# Side-chain replacements in a nanobody designed against a MaoC-like protein

The starting design was a 122-residue nanobody, modelled against several strands and neighbouring loops of a MaoC-like domain-containing protein from Chloroflexota. Every structure and binding effect described here was a computational prediction, not a measurement.

Target sequence: MTSYQPRGLHYEDFEIGYSMKTIGRTITETDIVNFAGLSGDFNRIHTDAVYAAKDSFGQRVAHGMLVQSIATGLAVQSGIMEGTVLAFRELTCKFSLPIFIGDTVHVELEVIDKKLFRRLGGGNIVIKYAVMNQDEKAVQRGEWVMLIKSRE

Starting nanobody sequence: EVQLLESGGGEVQPGGSLRLSCAASGFTLSSYQTSWYRQAPGKQREWVSVIFDDDFTLYAESVKGRFTISRDNAKNTLYLQMSSLRAEDTAVYYCTSIVFPGPSLGDYEEYWGQGTLVTVKP

Predicted complex (target, then binder):
Amino acid sequence: MTSYQPRGLHYEDFEIGYSMKTIGRTITETDIVNFAGLSGDFNRIHTDAVYAAKDSFGQRVAHGMLVQSIATGLAVQSGIMEGTVLAFRELTCKFSLPIFIGDTVHVELEVIDKKLFRRLGGGNIVIKYAVMNQDEKAVQRGEWVMLIKSRE
Amino acid sequence: EVQLLESGGGEVQPGGSLRLSCAASGFTLSSYQTSWYRQAPGKQREWVSVIFDDDFTLYAESVKGRFTISRDNAKNTLYLQMSSLRAEDTAVYYCTSIVFPGPSLGDYEEYWGQGTLVTVKP
Repeated sequence: MTSYQPRGLHYEDFEIGYSMKTIGRTITETDIVNFAGLSGDFNRIHTDAVYAAKDSFGQRVAHGMLVQSIATGLAVQSGIMEGTVLAFRELTCKFSLPIFIGDTVHVELEVIDKKLFRRLGGGNIVIKYAVMNQDEKAVQRGEWVMLIKSRE
Repeated sequence: EVQLLESGGGEVQPGGSLRLSCAASGFTLSSYQTSWYRQAPGKQREWVSVIFDDDFTLYAESVKGRFTISRDNAKNTLYLQMSSLRAEDTAVYYCTSIVFPGPSLGDYEEYWGQGTLVTVKP
């Protein structure tokens, strides 16, 4: 029986300047309702269409943390981290534009730094990311620091 | 008043280089995401590149490795250095910026310059 062979890149494979672009995902009303239920964040700007219509956004807006969670999921779905992530160590995010029901997002990312910690069996990979909407406007951006397995 | 003014377009041979400039007034470029778009005759406008307030940059796949976006904060000016130009790079190039005129993030505005024509001769 052939054993499972994960697609993930190891520490050594993530060269500084490595970049990639994920597939897209449309944000739905179901996503927002499920995330409100999961998180407990029932703020009216996300869940009350009548209230949101009168607010500055003019309609319900996706939770910033929902969009961030989807962004990490898109990166995982690409396979670059499959079986090789030891820990997600740091997250920074600047929230710049709203996401509404029906908007489509994808992630563009680039490795900007790396540091090996041999005692941990891996190293930190510092990834700059931008969550882009269907018009190629960044709605969120920041850095992920992932501890990634080394081959050694 | 917010204004974006592009310059530096012109005719160039294949393989040549040009540097586009976009002078901003009425706001500070370094505070927002600022971008280049282009529109070829008969085509949809397409995104080219973006630079963020921390100088992180992203590029469309069609220009990656050939174009460089940059900003001079002292001059409040955005640049696009284009090299290895090809016929398919012929387009009107626009700079754009997102502006927040008040404290609400929901009230953002997008400003566009009038464009500068780049023609790569056959």

Residues were numbered sequentially along each chain, not by an antibody scheme. In the nanobody's CDR2, Asp53 and Asp54 formed salt bridges with a basic patch comprising target Lys94, Lys128 and Arg141, while Phe52, Phe56 and Leu58 lay against the strands. Nanobody Gln33 and Tyr37 hydrogen-bonded to the target backbone at Ala138 and Asp135, respectively. In CDR3, Tyr108 rested on target Leu97 and Pro98, Glu110 paired with target Lys137, and Ser104 hydrogen-bonded to target Ser56.

(1) The candidate combining serine 30 to glycine with tyrosine 59 to tryptophan looked like a better predicted binder than the starting design. Position 30, in CDR1, had no lasting target contact in either form. In CDR2, Tyr59 had grazed target Glu108, whereas Trp59 grazed target Lys21. Nanobody Leu105 also gained packing against target Ser96. Neither replacement could be credited alone, and both entered the baseline, the best design so far.

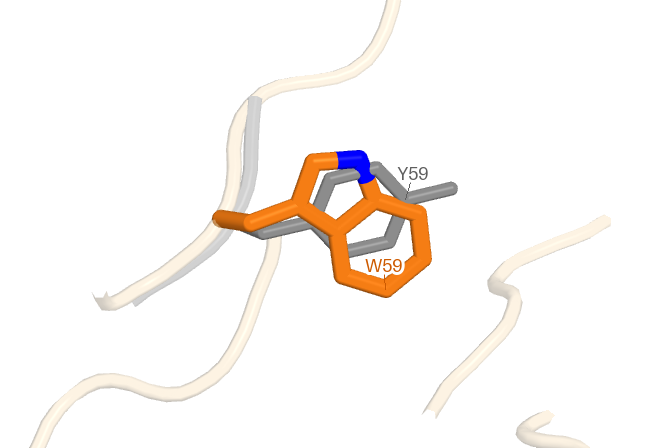
Tyrosine 59 to tryptophan, with the old side chain gray and the new one orange; target residues, blue in other close-ups, were too distant to draw. These views use one predicted model apiece and draw its polar contacts as dashes; the description keeps to bonds found in a majority of the models.

(2) As a result of changing aspartate 54 to histidine, predicted affinity fell far below the baseline. Asp54 had paired with target Lys128 and Arg141, and the candidate could not be reliably placed on the target. A bulkier, largely neutral ring probably could not substitute for a carboxylate between two positive charges.

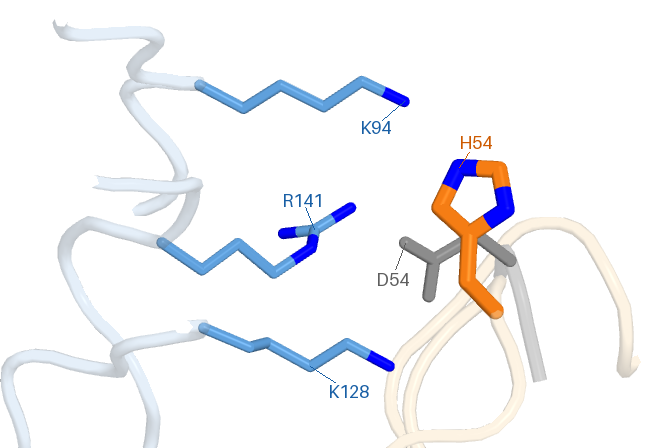
Aspartate 54 to histidine, with target Lys94, Lys128 and Arg141.

(3) Isoleucine 98 to tyrosine, in CDR3, was predicted to reduce affinity relative to the baseline. Ile98 had lain against target Lys137, and tyrosine kept that contact while also reaching target Leu97. The contacts did not explain the decline, and isoleucine was retained.

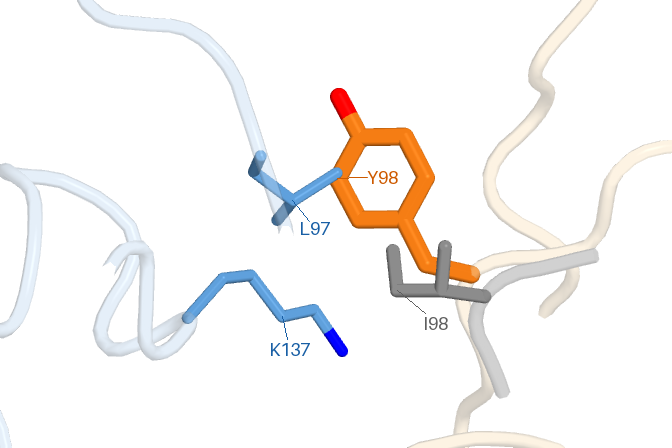
Isoleucine 98 to tyrosine, with target Leu97 and Lys137.

(4) The candidate pairing isoleucine 98 to threonine with tyrosine 108 to arginine was modelled as a far worse binder than the baseline. No dependable complex emerged. Ile98 had contacted target Lys137, and Tyr108 had covered target Leu97 and Pro98. A smaller polar residue and a charged one plausibly suited this packing poorly, although their effects were not separated.

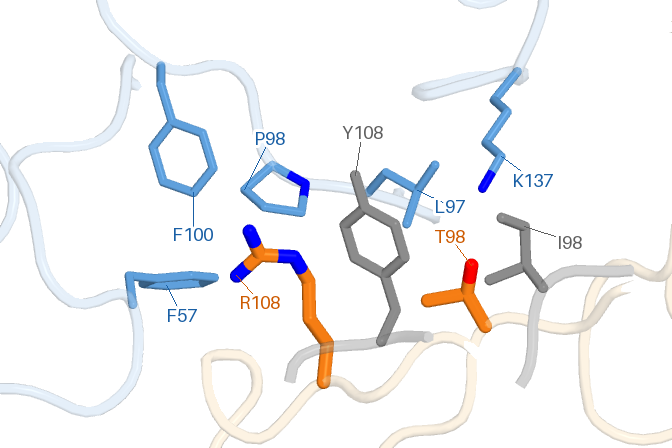
Tyrosine 108 to arginine and isoleucine 98 to threonine, with target residues including Leu97, Pro98 and Lys137.

(5) On reverting tryptophan 59 to tyrosine and changing phenylalanine 100 to lysine, computed affinity decreased. Position 59 lost its marginal contact with target Lys21, and position 100, in CDR3, no longer rested on target Leu97. The nanobody shifted: its Asp54 left target Lys128 and took over target Lys94 from Asp53, its Leu58 left target Glu108, and its Tyr37 engaged target Glu136. Either replacement could have been responsible, and neither was kept.

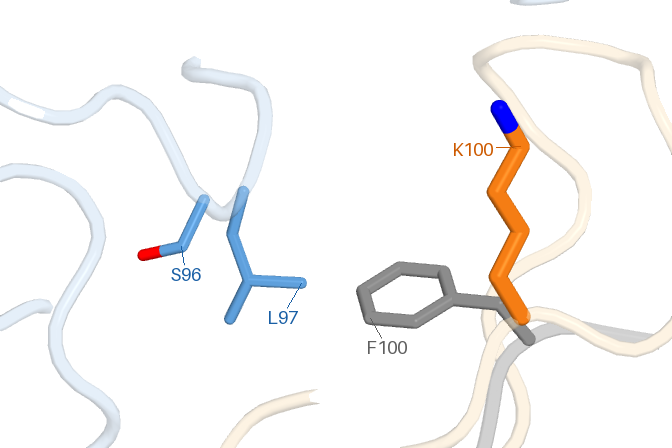
Phenylalanine 100 to lysine, with target Ser96 and Leu97.

(6) Proline 101 to leucine was predicted to enhance affinity over the baseline. Neither residue made a persistent target contact, so the interface offered no direct explanation. Removing proline's backbone constraint may have let CDR3 settle more favourably. Leu101 was carried forward.

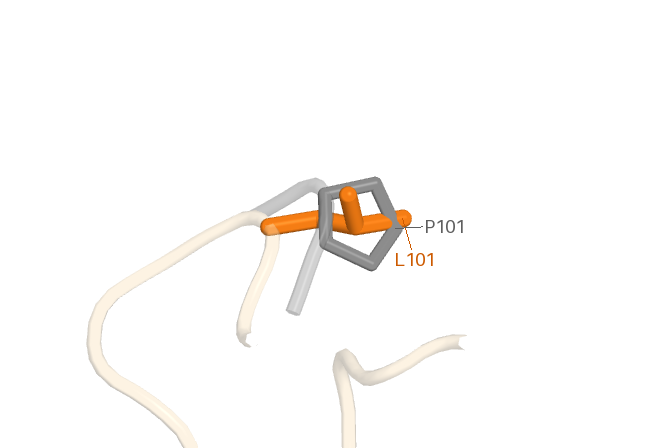
Proline 101 to leucine, with no target residue near enough to draw.

(7) The phenylalanine 100 to glutamine candidate looked like a better binder than the baseline in the prediction. Phe100 had rested on target Leu97, whereas Gln100 only brushed target Ser96, and nanobody Leu105 gained contact with target Phe57. The benefit may therefore have come indirectly, through loop packing. Given the earlier lysine-containing candidate, it implied no general preference for polar residues here. Gln100 joined the baseline.

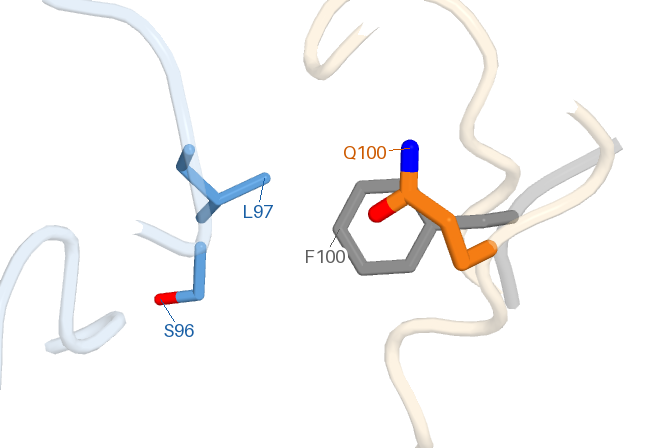
Phenylalanine 100 to glutamine, with target Ser96 and Leu97.

(8) With the replacement of aspartate 53 to leucine, expected affinity dropped sharply. Asp53 had formed salt bridges with target Lys94 and Arg141, and no convincing bound arrangement was found for the candidate. Leucine, similar in shape but nonpolar, presumably left those charges less well compensated.

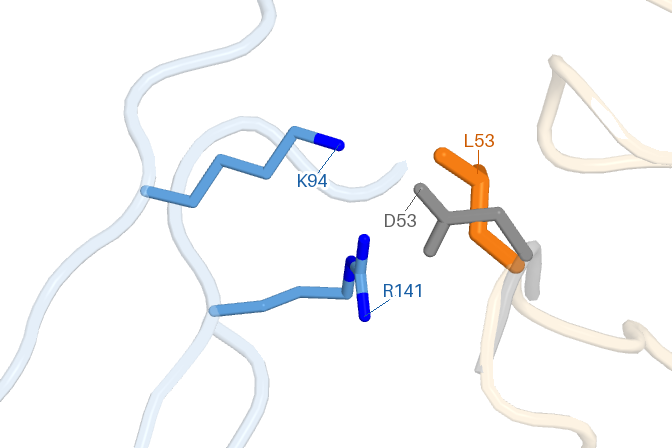
Aspartate 53 to leucine, with target Lys94 and Arg141.

(9) Aspartate 53 to serine together with isoleucine 98 to threonine was predicted to reduce affinity greatly, and the binding orientation became uncertain. Serine lacked the charge that had engaged target Lys94 and Arg141. Threonine offered less nonpolar surface than Ile98, which by then touched both target Leu97 and Lys137. Either loss could have contributed.

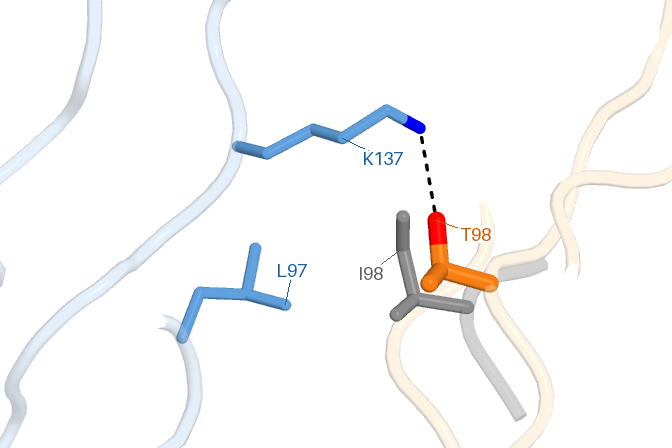
Isoleucine 98 to threonine, with target Leu97 and Lys137.

(10) The candidate carrying phenylalanine 56 to arginine and leucine 58 to tyrosine looked like a far worse predicted binder than the baseline, and had no reliable placement. Phe56 had lain against target Glu110 and Lys128, and Leu58 against target Glu108 and Met132. Arginine may have been repelled by the basic patch, or tyrosine may have been too bulky.

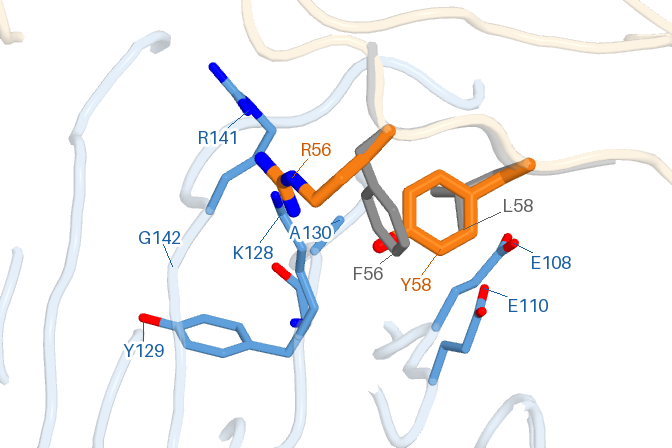
Phenylalanine 56 to arginine and leucine 58 to tyrosine, with target residues including Glu108, Glu110, Lys128 and Arg141.

(11) After phenylalanine 52 to glutamine and tryptophan 59 to glutamate, modelled affinity decreased steeply, leaving no trustworthy complex. Phe52 had covered target Ala138 and Arg141, packing that a polar amide would probably reproduce poorly. In the baseline, Trp59 hydrogen-bonded to target Lys21 through its backbone, which glutamate could in principle also do, so its part in the decline was unclear.

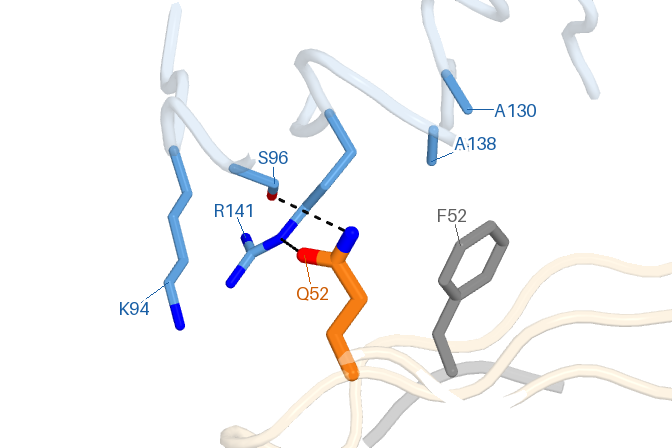
Phenylalanine 52 to glutamine, with target residues including Ala130, Ala138 and Arg141.

(12) Phenylalanine 56 to aspartate with serine 104 to isoleucine was predicted to reduce affinity far below the baseline. Asp56 formed salt bridges with target Lys128 and Arg141, but nanobody Asp54 switched from Lys128 to target Lys94, which Asp53 lost. Nanobody Thr57 gained a backbone hydrogen bond to target Lys128, and Leu58 moved from target Glu108 to Ala130. Ile104 exchanged serine's hydrogen bond to target Ser56 for packing against target Ser56 and Phe57. The new contacts apparently did not offset the losses, and the added carboxylate may have competed with its neighbours.

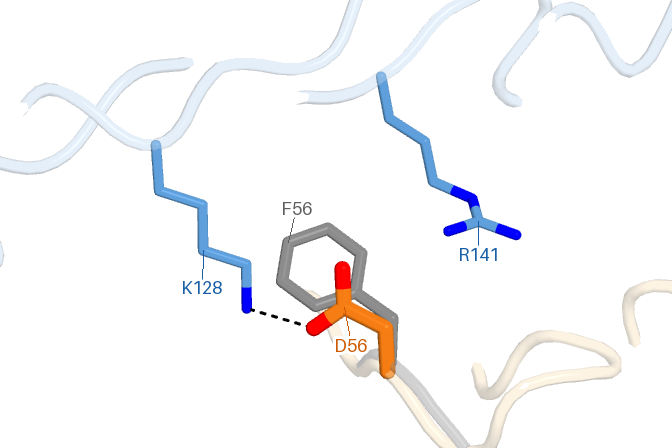
Phenylalanine 56 to aspartate, with target Lys128 and Arg141.

(13) The leucine 105 to tyrosine candidate was modelled as a much worse binder than the baseline. Both side chains at this CDR3 position contacted target Phe57, Phe95 and Ser96, so the contacts left the result unexplained. The larger, hydroxyl-bearing ring may have fitted this mostly nonpolar site less well.

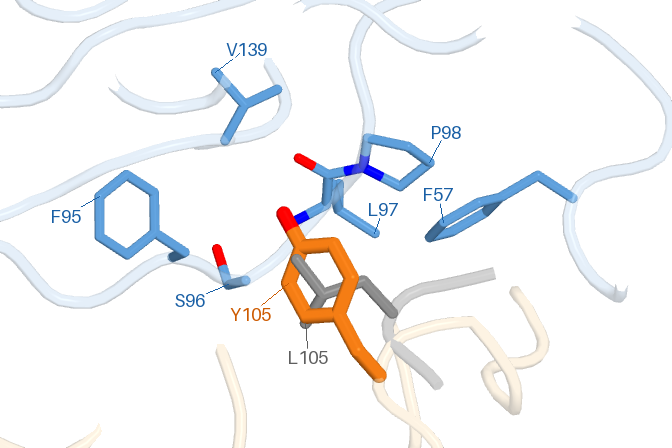
Leucine 105 to tyrosine, with target residues including Phe57, Phe95 and Ser96.

(14) As a result of changing phenylalanine 52 to methionine, predicted affinity decreased. Met52 still touched target Ala138 and Arg141, but nanobody Asp54 again left target Lys128 and took target Lys94 from Asp53. Nanobody Phe56 moved from target Glu110 to Ala130, and framework Trp47 gained contact with target Met132. The rigid ring may have organised CDR2 better than a flexible chain did.

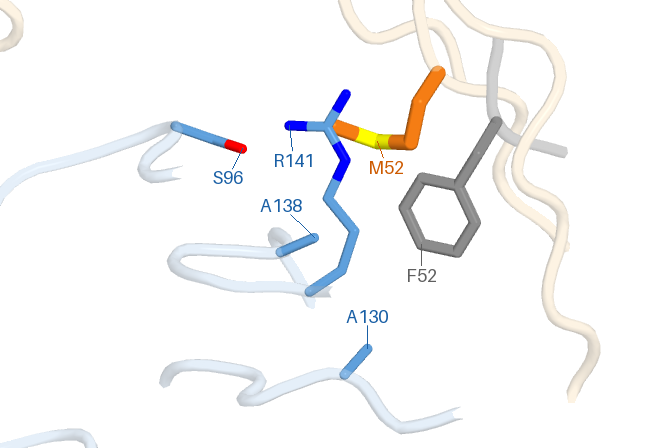
Phenylalanine 52 to methionine, with target Ser96, Ala130, Ala138 and Arg141.

(15) Phenylalanine 56 to glutamine with leucine 105 to aspartate was predicted to reduce affinity severely, and no credible binding mode remained. The pair removed the ring lying on target Glu110 and Lys128 and put a charge where leucine had met target Phe57 and Phe95. Both were plausible penalties, but neither was tested alone.

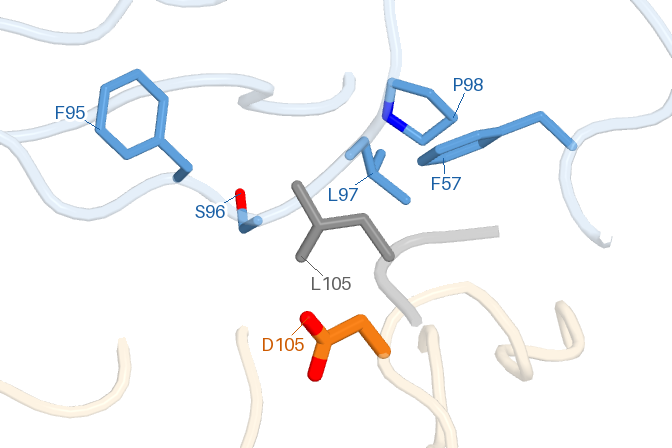
Leucine 105 to aspartate, with target residues including Phe57, Phe95 and Ser96.

The best design overall was candidate 7, which carried serine 30 to glycine, tyrosine 59 to tryptophan, phenylalanine 100 to glutamine and proline 101 to leucine. It was predicted to bind far better than the starting design, and its interface was modelled with moderate confidence.

Final nanobody sequence: EVQLLESGGGEVQPGGSLRLSCAASGFTLGSYQTSWYRQAPGKQREWVSVIFDDDFTLWAESVKGRFTISRDNAKNTLYLQMSSLRAEDTAVYYCTSIVQLGPSLGDYEEYWGQGTLVTVKP

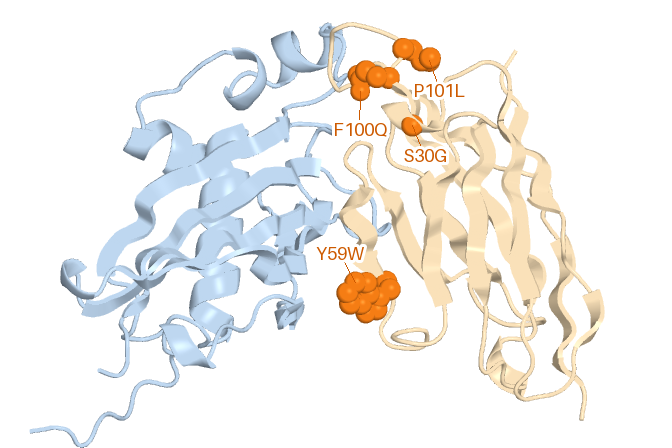
The final complex, with the target pale blue, the nanobody pale orange and side chains differing from the start as orange spheres.

Overall, the predictions favoured a binder with aspartates at 53 and 54 facing target Lys94, Lys128 and Arg141, supported by phenylalanine at 52. In CDR3 they preferred aliphatic side chains to tyrosine at two sites: Ile98 against target Leu97 and Lys137, and Leu105 against target Phe57 and Phe95. Keeping the binder's Phe56, Leu58, Ser104 and Tyr108 was also favoured, though only on evidence from paired replacements, while the polar contacts of its Gln33, Tyr37 and Glu110 went untested. Predicted gains came from replacements whose new side chains had little or no target contact, notably Gln100 and Leu101. The predictions argued against removing either aspartate, against trading the main packing residues for polar or charged ones, and against assuming that an added contact meant tighter binding.